# Editing a minibinder against coatomer subunit zeta-3

The target is coatomer subunit zeta-3 from a grass (Poaceae). All structures and effects described here come from structure prediction, and real binding may differ.

Target sequence: MESCPSVKNILVLDSEGKRVAVKYYSDDWPSLSSKQAFEKSVFAKTQKTSARTEAEIVMFDSYFVVYKFIQDLHFFVTGGDEENELILASVLQGFSEAIDYLLRNKVHRRAALENLDLIFLCLDEVVDGGIVLETDAKAILEKVSGHGLEGSGSLTEQKLSSALATAREHFARSIFS

Starting binder: NSSKELLRILRRVLIEAERSPTVSRSELATMFTIMLQFLFYSGEASDEEVDEIVETFEEVLNQ

Predicted structure:
Amino acid sequence: MESCPSVKNILVLDSEGKRVAVKYYSDDWPSLSSKQAFEKSVFAKTQKTSARTEAEIVMFDSYFVVYKFIQDLHFFVTGGDEENELILASVLQGFSEAIDYLLRNKVHRRAALENLDLIFLCLDEVVDGGIVLETDAKAILEKVSGHGLEGSGSLTEQKLSSALATAREHFARSIFS
Amino acid sequence: NSSKELLRILRRVLIEAERSPTVSRSELATMFTIMLQFLFYSGEASDEEVDEIVETFEEVLNQ
Repeated sequence: MESCPSVKNILVLDSEGKRVAVKYYSDDWPSLSSKQAFEKSVFAKTQKTSARTEAEIVMFDSYFVVYKFIQDLHFFVTGGDEENELILASVLQGFSEAIDYLLRNKVHRRAALENLDLIFLCLDEVVDGGIVLETDAKAILEKVSGHGLEGSGSLTEQKLSSALATAREHFARSIFS
Repeated sequence: NSSKELLRILRRVLIEAERSPTVSRSELATMFTIMLQFLFYSGEASDEEVDEIVETFEEVLNQ
């Protein structure tokens, strides 16, 4: 049966192949171990290439994986072999460019992990349920900013204050338990 | 070891928050990110503990 969704996963791994941020949109990987096996395989097949100037493509197991490296992070977008690789490349370019800007061109594991919430907001603006929503980095960033920063400063402050209060409450209970 | 205690606390907080109907996935992501920032600032989290937290983050938020 023919389908509109074209993205099976988006991965961000570090230069050692360790997970930074991943999202799977397909039931091809039903367990953590199957996801980790795929991540190790993709890293092994791509780590020695020079994908810094232009995105590269690798094909295996009926997947197209379009990928590129920015500083210490490796970005991957996976689709089935029936998909248009140019669409996958557009997703990769828009997402990776948005992350590069978000991290203020400090594209390293620690910086990314300190901003995982924003990275996941970017993922959700790019793809929903495998369906491509947005591939323009500027538009992605505007939508992420609009979720609480540009539209209402008090809303952004309210969410952050609420999250900090919740984290502090849970942390205090855990220490005293 | 204090970093192992922090890892246990983070796992418990994320599991409890994921089960709470009053905490959105955006709030969970922010709480997780803040806890990672605390761990990095403290300088006590090992690479293995960070990896386990990142694994837990994906499992909790992408269910």

The binder has 63 residues in three helices. Helix 1 rests against target His170 and Phe171. Helix 2 lies between the target's Arg110 to Asp117 stretch and the helix bearing Ala163 and Ala167. Helix 3 sets Phe57 against target Leu116 and Phe120, while its acidic residues pair with target Lys18, Arg19, Lys35 and Arg109. Each step edits the current lead, meaning the best design so far, and is compared with it.

## Step 1: V13E, S26R, F38I

Together, V13E, S26R and F38I are expected to enhance affinity, and they carry forward. Binder Ser26 only grazes target Lys159, whereas the longer Arg26 reaches target Leu121 and His147. Glu13 gives up valine's contact with target His170, and Ile38 brushes target Ala167, where phenylalanine had no steady partner. Arginine's reach may help, but the pose also shifts and no edit is isolated.

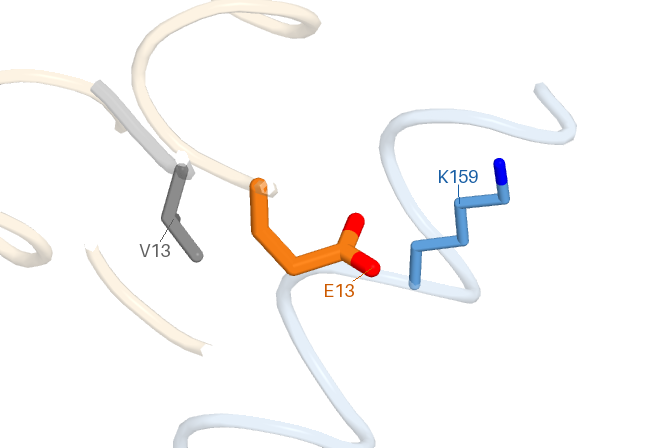
V13E near target Lys159, with the old binder overlaid on the new pose, the old side chain gray, the new one orange and target residues blue. These views use one predicted model apiece and draw its polar contacts as dashes; the text goes by what most predictions agree on, which may be fewer bonds.

## Step 2: T33G, F40L, Y41K

With T33G, F40L and Y41K, predicted binding is weaker. In the current lead, binder Thr33 sits against target Glu114, Asn115 and Asp117, Phe40 covers target Arg110, Leu113 and Glu114, and Tyr41 skims that arginine. The variant has no reliable placement, so the cause is unclear, though two well-packed side chains shrink at once.

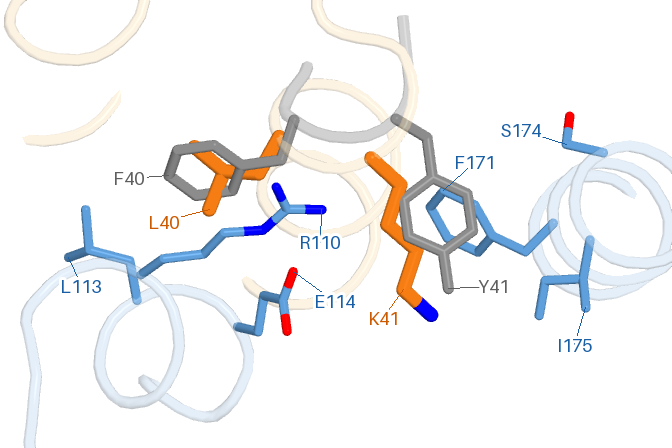
F40L and Y41K on the earlier pose, with target Arg110, Leu113, Glu114 and Phe171.

## Step 3: L6M, R26F, A29R

The combination L6M, R26F and A29R scores below the current lead. Binder Phe26 keeps target Leu121 but loses His147. Arg29 retains alanine's contact with target Asp117, adds Phe120 and forms a salt bridge to Asp124, yet brings positive charge near target Lys23. Met6, in helix 1, only just reaches target Phe171. Repulsion or the lost histidine contact may outweigh the gains.

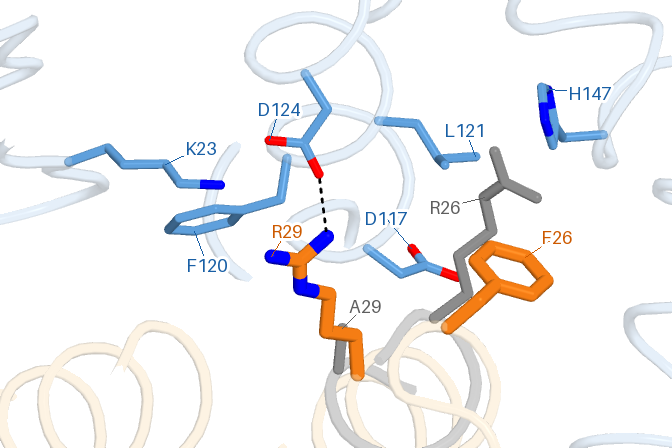
A29R and R26F with target Lys23, Asp117, Leu121, Asp124 and His147.

## Step 4: T33G

Alone, T33G is expected to reduce affinity sharply, and no dependable pose emerges. Binder Thr33 both fits against the target and hydrogen-bonds to the backbone of target Asp117. Glycine has no side chain to do this and also favors helices less. The threonine appears to be an anchor, and its removal could account for step 2.

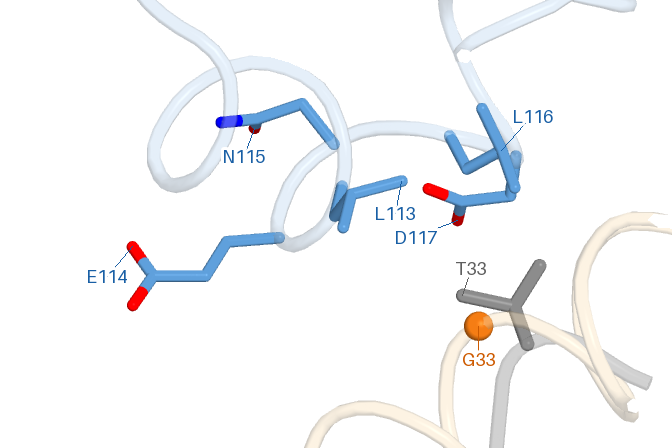
T33G beside target Leu113 through Asp117.

## Step 5: V23Y, T30I, Q37V

V23Y, T30I and Q37V come out far behind in the prediction, with the binder's placement uncertain. Binder Val23, in a loop, has no steady partner to lose. Thr30, however, hydrogen-bonds to target Asp117, and Gln37 to the backbone of target Glu114. Isoleucine and valine side chains cannot make such bonds, which may matter, although the edits cannot be separated.

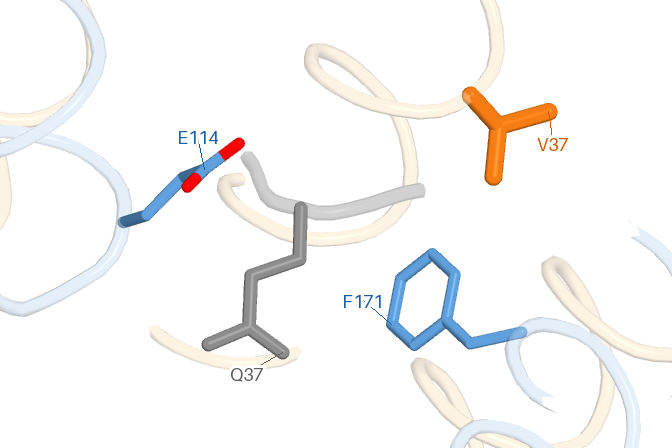
Q37V on the earlier pose, with target Glu114 and Phe171.

## Step 6: F40H, D51T, L61I

Predicted binding is much weaker with F40H, D51T and L61I, and the model finds no convincing arrangement. Threonine removes the charge that pairs binder Asp51 with target Lys18 and Arg109. Histidine puts a more polar ring against target Leu113, and isoleucine reshapes the side chain that meets target Phe120. The missing salt bridges are one plausible cause.

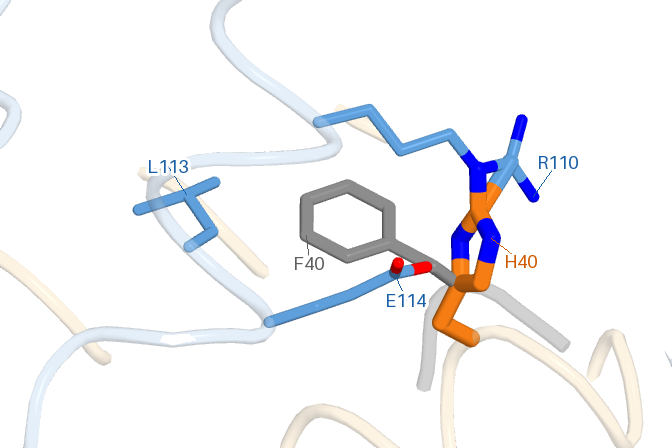
F40H with target Arg110, Leu113 and Glu114.

## Step 7: E27A, F40I, E58R

A variant carrying E27A, F40I and E58R scores far below the current lead and cannot be placed reliably. Binder Glu27 has no steady contact at this stage, but Glu58 forms salt bridges with target Arg19 and Lys35. Arginine there would face two like charges. Losing the broad ring of binder Phe40 could also contribute.

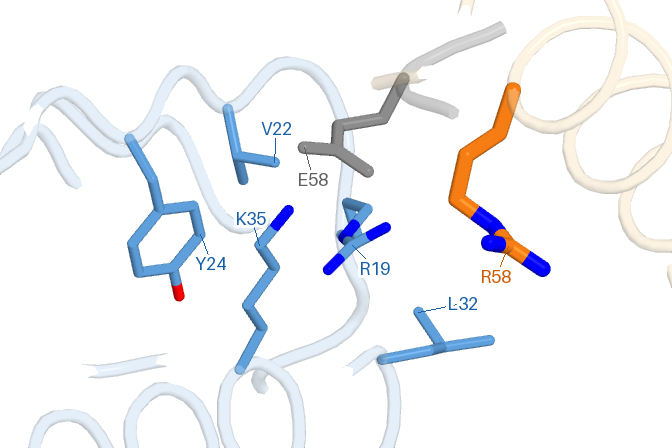
E58R on the earlier pose, with target Arg19, Val22 and Lys35.

## Step 8: E58L

E58L is expected to enhance affinity greatly and joins the current lead. Binder position 58 gives up both salt bridges, and leucine instead nestles against target Arg19, Ala21, Val22 and Phe120. Binder Glu55 takes over the pairing with Arg19 while losing its hydrogen bond to target Gln36, and binder Asn62 gains a bond to the backbone of target Tyr24. Despite its charged rim, this site seems to prefer a nonpolar occupant, perhaps because burying glutamate costs favorable interactions with water.

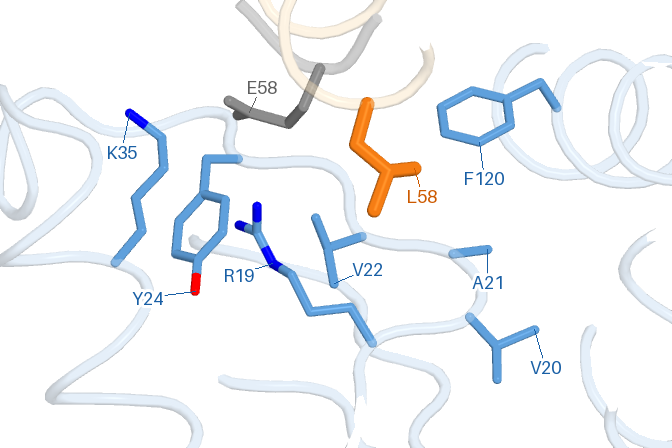
E58L among target Arg19, Ala21, Val22, Lys35 and Phe120.

## Step 9: I34G, F40L, L61M

I34G, F40L and L61M come out ahead in the prediction, and all three are kept. Binder Gly34 leaves isoleucine's contact with target Ala163 and only skims Leu164 and Arg168. Leu40 covers less than phenylalanine, but its backbone hydrogen-bonds to target Arg110. Met61 stays on target Phe120.

The pose shifts, bringing binder Ser2, Glu5 and Leu6 against target Ser174, His170 and Phe171 respectively, while binder Thr30 loses its bond to target Asp117. Smaller side chains may let the helices settle differently, though no single edit can be credited.

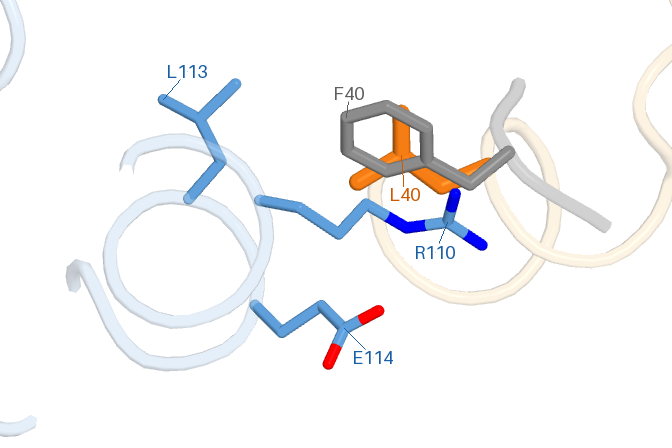
F40L with target Arg110, Leu113 and Glu114, the old binder overlaid on the new pose.

## Step 10: A29I, M31L, E55D

A29I, M31L and E55D make predicted binding much weaker. Binder Ile29 still meets target Asp117, Leu31 still meets target Leu160, and the shorter Asp55 keeps the salt bridge to target Arg19 but not the packing. In the binder's loop, Thr22 and Val23 lose their holds on target Thr156 and Leu160. The modest local changes explain little of so large a drop.

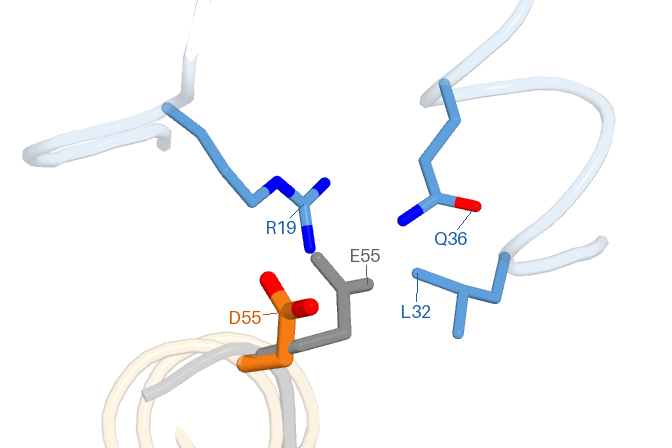
E55D with target Arg19, Leu32 and Gln36.

## Step 11: E27G, E55M, L58F

The set E27G, E55M and L58F scores far below the current lead. Binder Glu27 by now hydrogen-bonds to target Ser154 and lies against Thr156, Glu157 and Leu160; glycine keeps almost none of this. Met55 trades the salt bridge with target Arg19 for contact with Gln36. Phe58 reaches target Ala21, Val22 and Leu116 but leaves Arg19 and Phe120. The new nonpolar contacts apparently cannot repay these losses.

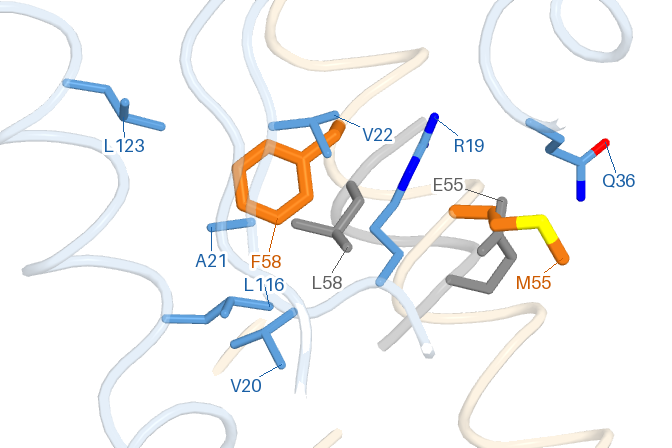
L58F and E55M with target Arg19, Ala21, Val22, Gln36 and Leu116.

## Step 12: E18G, T30I, M31L

E18G, T30I and M31L leave predicted binding about level, so the current lead stays. Binder position 18 has no steady contact either way. Ile30 rests on target Asp117, which threonine only brushed, and on Leu149, while Leu31 switches from target Leu160 to Leu164. Helix 1 exchanges some contacts for others. Gains and losses seem to cancel.

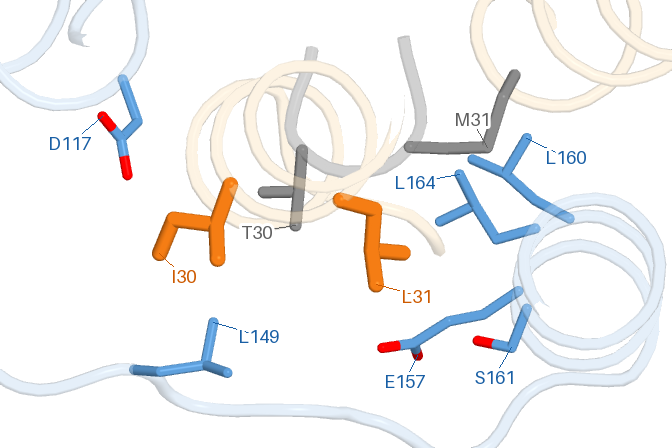
M31L and T30I with target Asp117, Leu149, Leu160 and Leu164.

## Step 13: E27S, L40I, F57Y

E27S, L40I and F57Y are expected to reduce affinity. Binder Ser27 replaces a like-charge encounter with target Glu157 by a hydrogen bond, but loses target Ser154, Thr156 and Leu160. Ile40 adds target Leu113 and Glu114 while dropping the backbone bond to Arg110. Tyr57 keeps the ring's packing and bonds to the backbone of target Asp117. Glutamate's reach may be worth more than these additions.

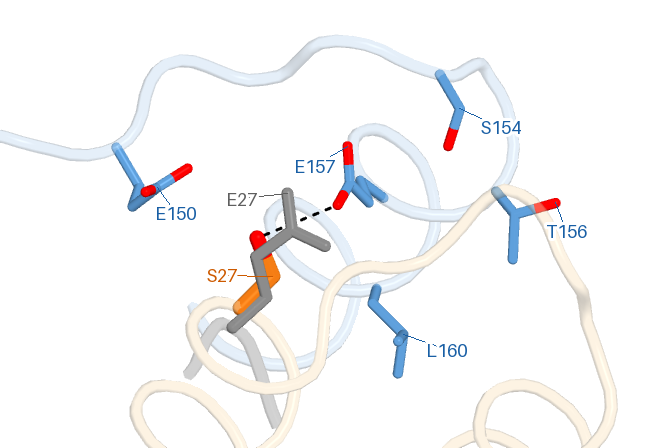
E27S with target Ser154, Thr156, Glu157 and Leu160.

## Step 14: A29I

On its own, A29I falls far behind in the prediction. Binder Ile29 keeps target Asp117 and adds Phe120, yet binder Thr22 and Val23 again let go of target Thr156 and Leu160. Extra bulk here probably disturbs how helix 2 and the loop before it sit. That reading also fits step 10 and the arginine of step 3.

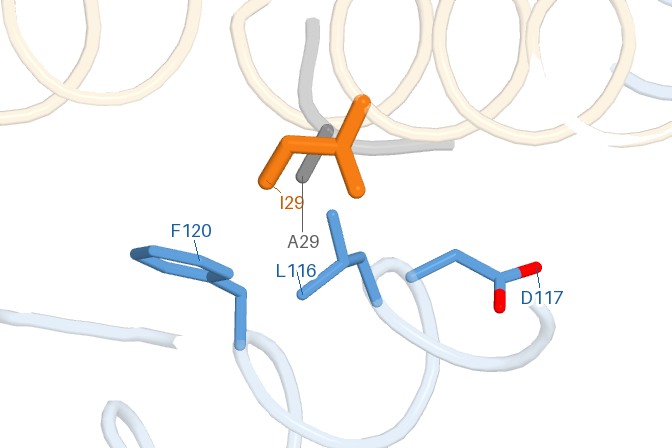
A29I beside target Leu116, Asp117 and Phe120.

## Step 15: S2M, L6F, M31L

Predicted binding weakens with S2M, L6F and M31L. Binder Met2 loses serine's hydrogen bond to target Ser174 and finds no replacement. Phe6 stays on target Phe171 but swaps Ala167 for His170, which binder Glu5 no longer touches. Leu31 meets both target Leu160 and Leu164. Since M31L was tolerated in step 12, the helix 1 edits seem the likelier cause.

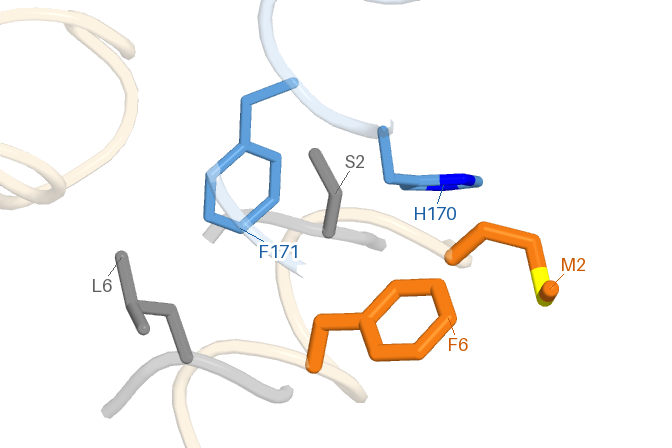
L6F and S2M with target His170 and Phe171, the old binder overlaid on the new pose.

## Step 16: L28K, L40Q, Y41D

With L28K, L40Q and Y41D, the design scores far below the current lead. Binder Lys28 loses leucine's faint contact with target Leu160, and Gln40 preserves the contacts with target Arg110. Asp41 forms a salt bridge to that arginine but sits near the like-charged target Glu114. Binder loop contacts also lapse. Three polar replacements might unsettle the binder's own packing, though the contacts do not establish this.

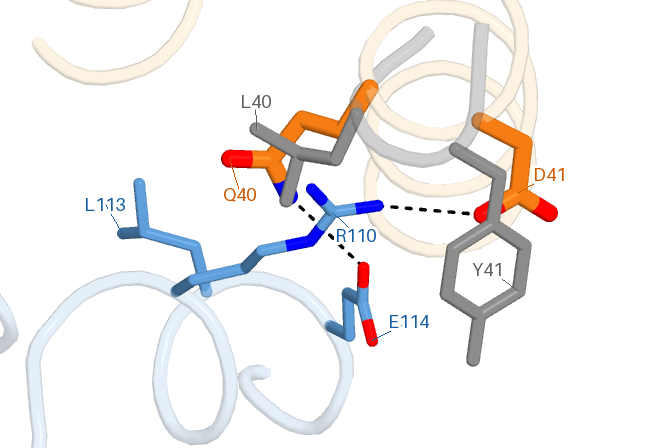
L40Q and Y41D with target Arg110, Leu113 and Glu114.

## Step 17: I38Y, E55L, E59V

I38Y, E55L and E59V come out behind in the prediction. Binder Ile38 fits against target Ala167, Arg168 and Phe171, whereas tyrosine only grazes Leu160 in a shifted pose. Leu55 touches target Arg19 and Leu32 without a salt bridge, and Val59 keeps glutamate's contact with Leu32. Either the bulkier ring or the missing charge could be responsible.

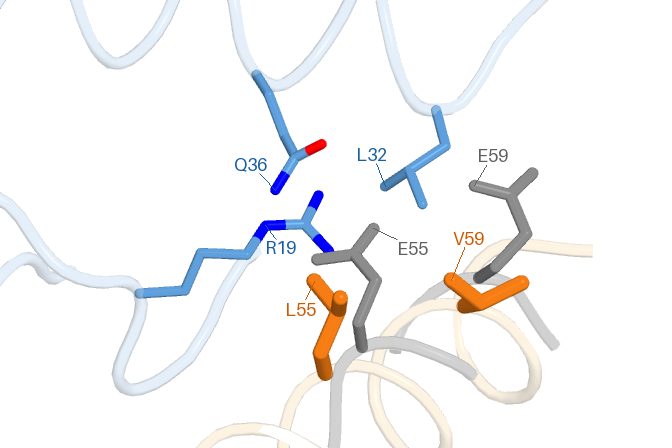
E55L and E59V with target Arg19, Leu32 and Gln36.

## The final design and what the target wants

The best design is that of step 9, carrying V13E, S26R, I34G, F38I, F40L, E58L and L61M. Its predicted binding is much stronger than the starting binder's, and its interface is modelled with confidence.

Final binder: NSSKELLRILRRELIEAERSPTVSRRELATMFTGMLQILLYSGEASDEEVDEIVETFLEVMNQ

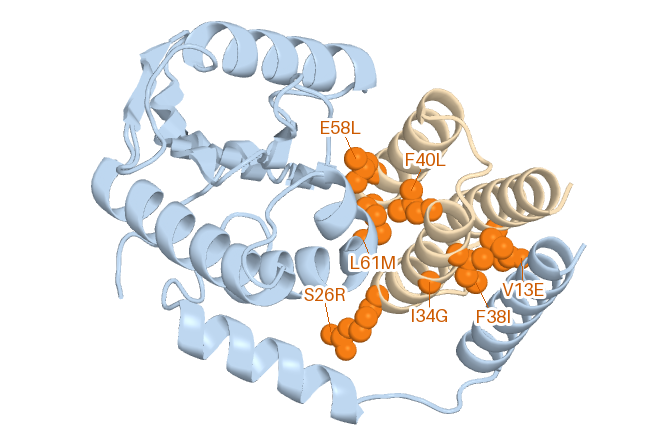
The final complex, with the target pale blue, the binder pale orange and side chains that differ from the start as orange spheres.

Single edits give the clearest guidance. The predictions favor leucine over glutamate at binder position 58, beside target Arg19 and Phe120. They favor threonine at 33, bonded to the backbone of target Asp117, and a small alanine at 29.

The other preferences rest on contacts and grouped edits, so they are less certain. Binder Phe57 and Met61 complete the nonpolar cover of target Phe120, with Asp51 and Glu55 pairing with the positive charges nearby. Gln37 bonds to the backbone of target Glu114, and long polar side chains at 26 and 27 reach target His147 and Ser154. Medium nonpolar residues suit 6 and 38, against target Phe171, and 40, against target Arg110.

The predictions argue against glycine at binder position 33 and bulk at 29. More tentatively, they disfavor positive charge at 58, shortening Glu27 and replacing Glu55. An added contact or salt bridge is not enough when the binder loses its fit elsewhere.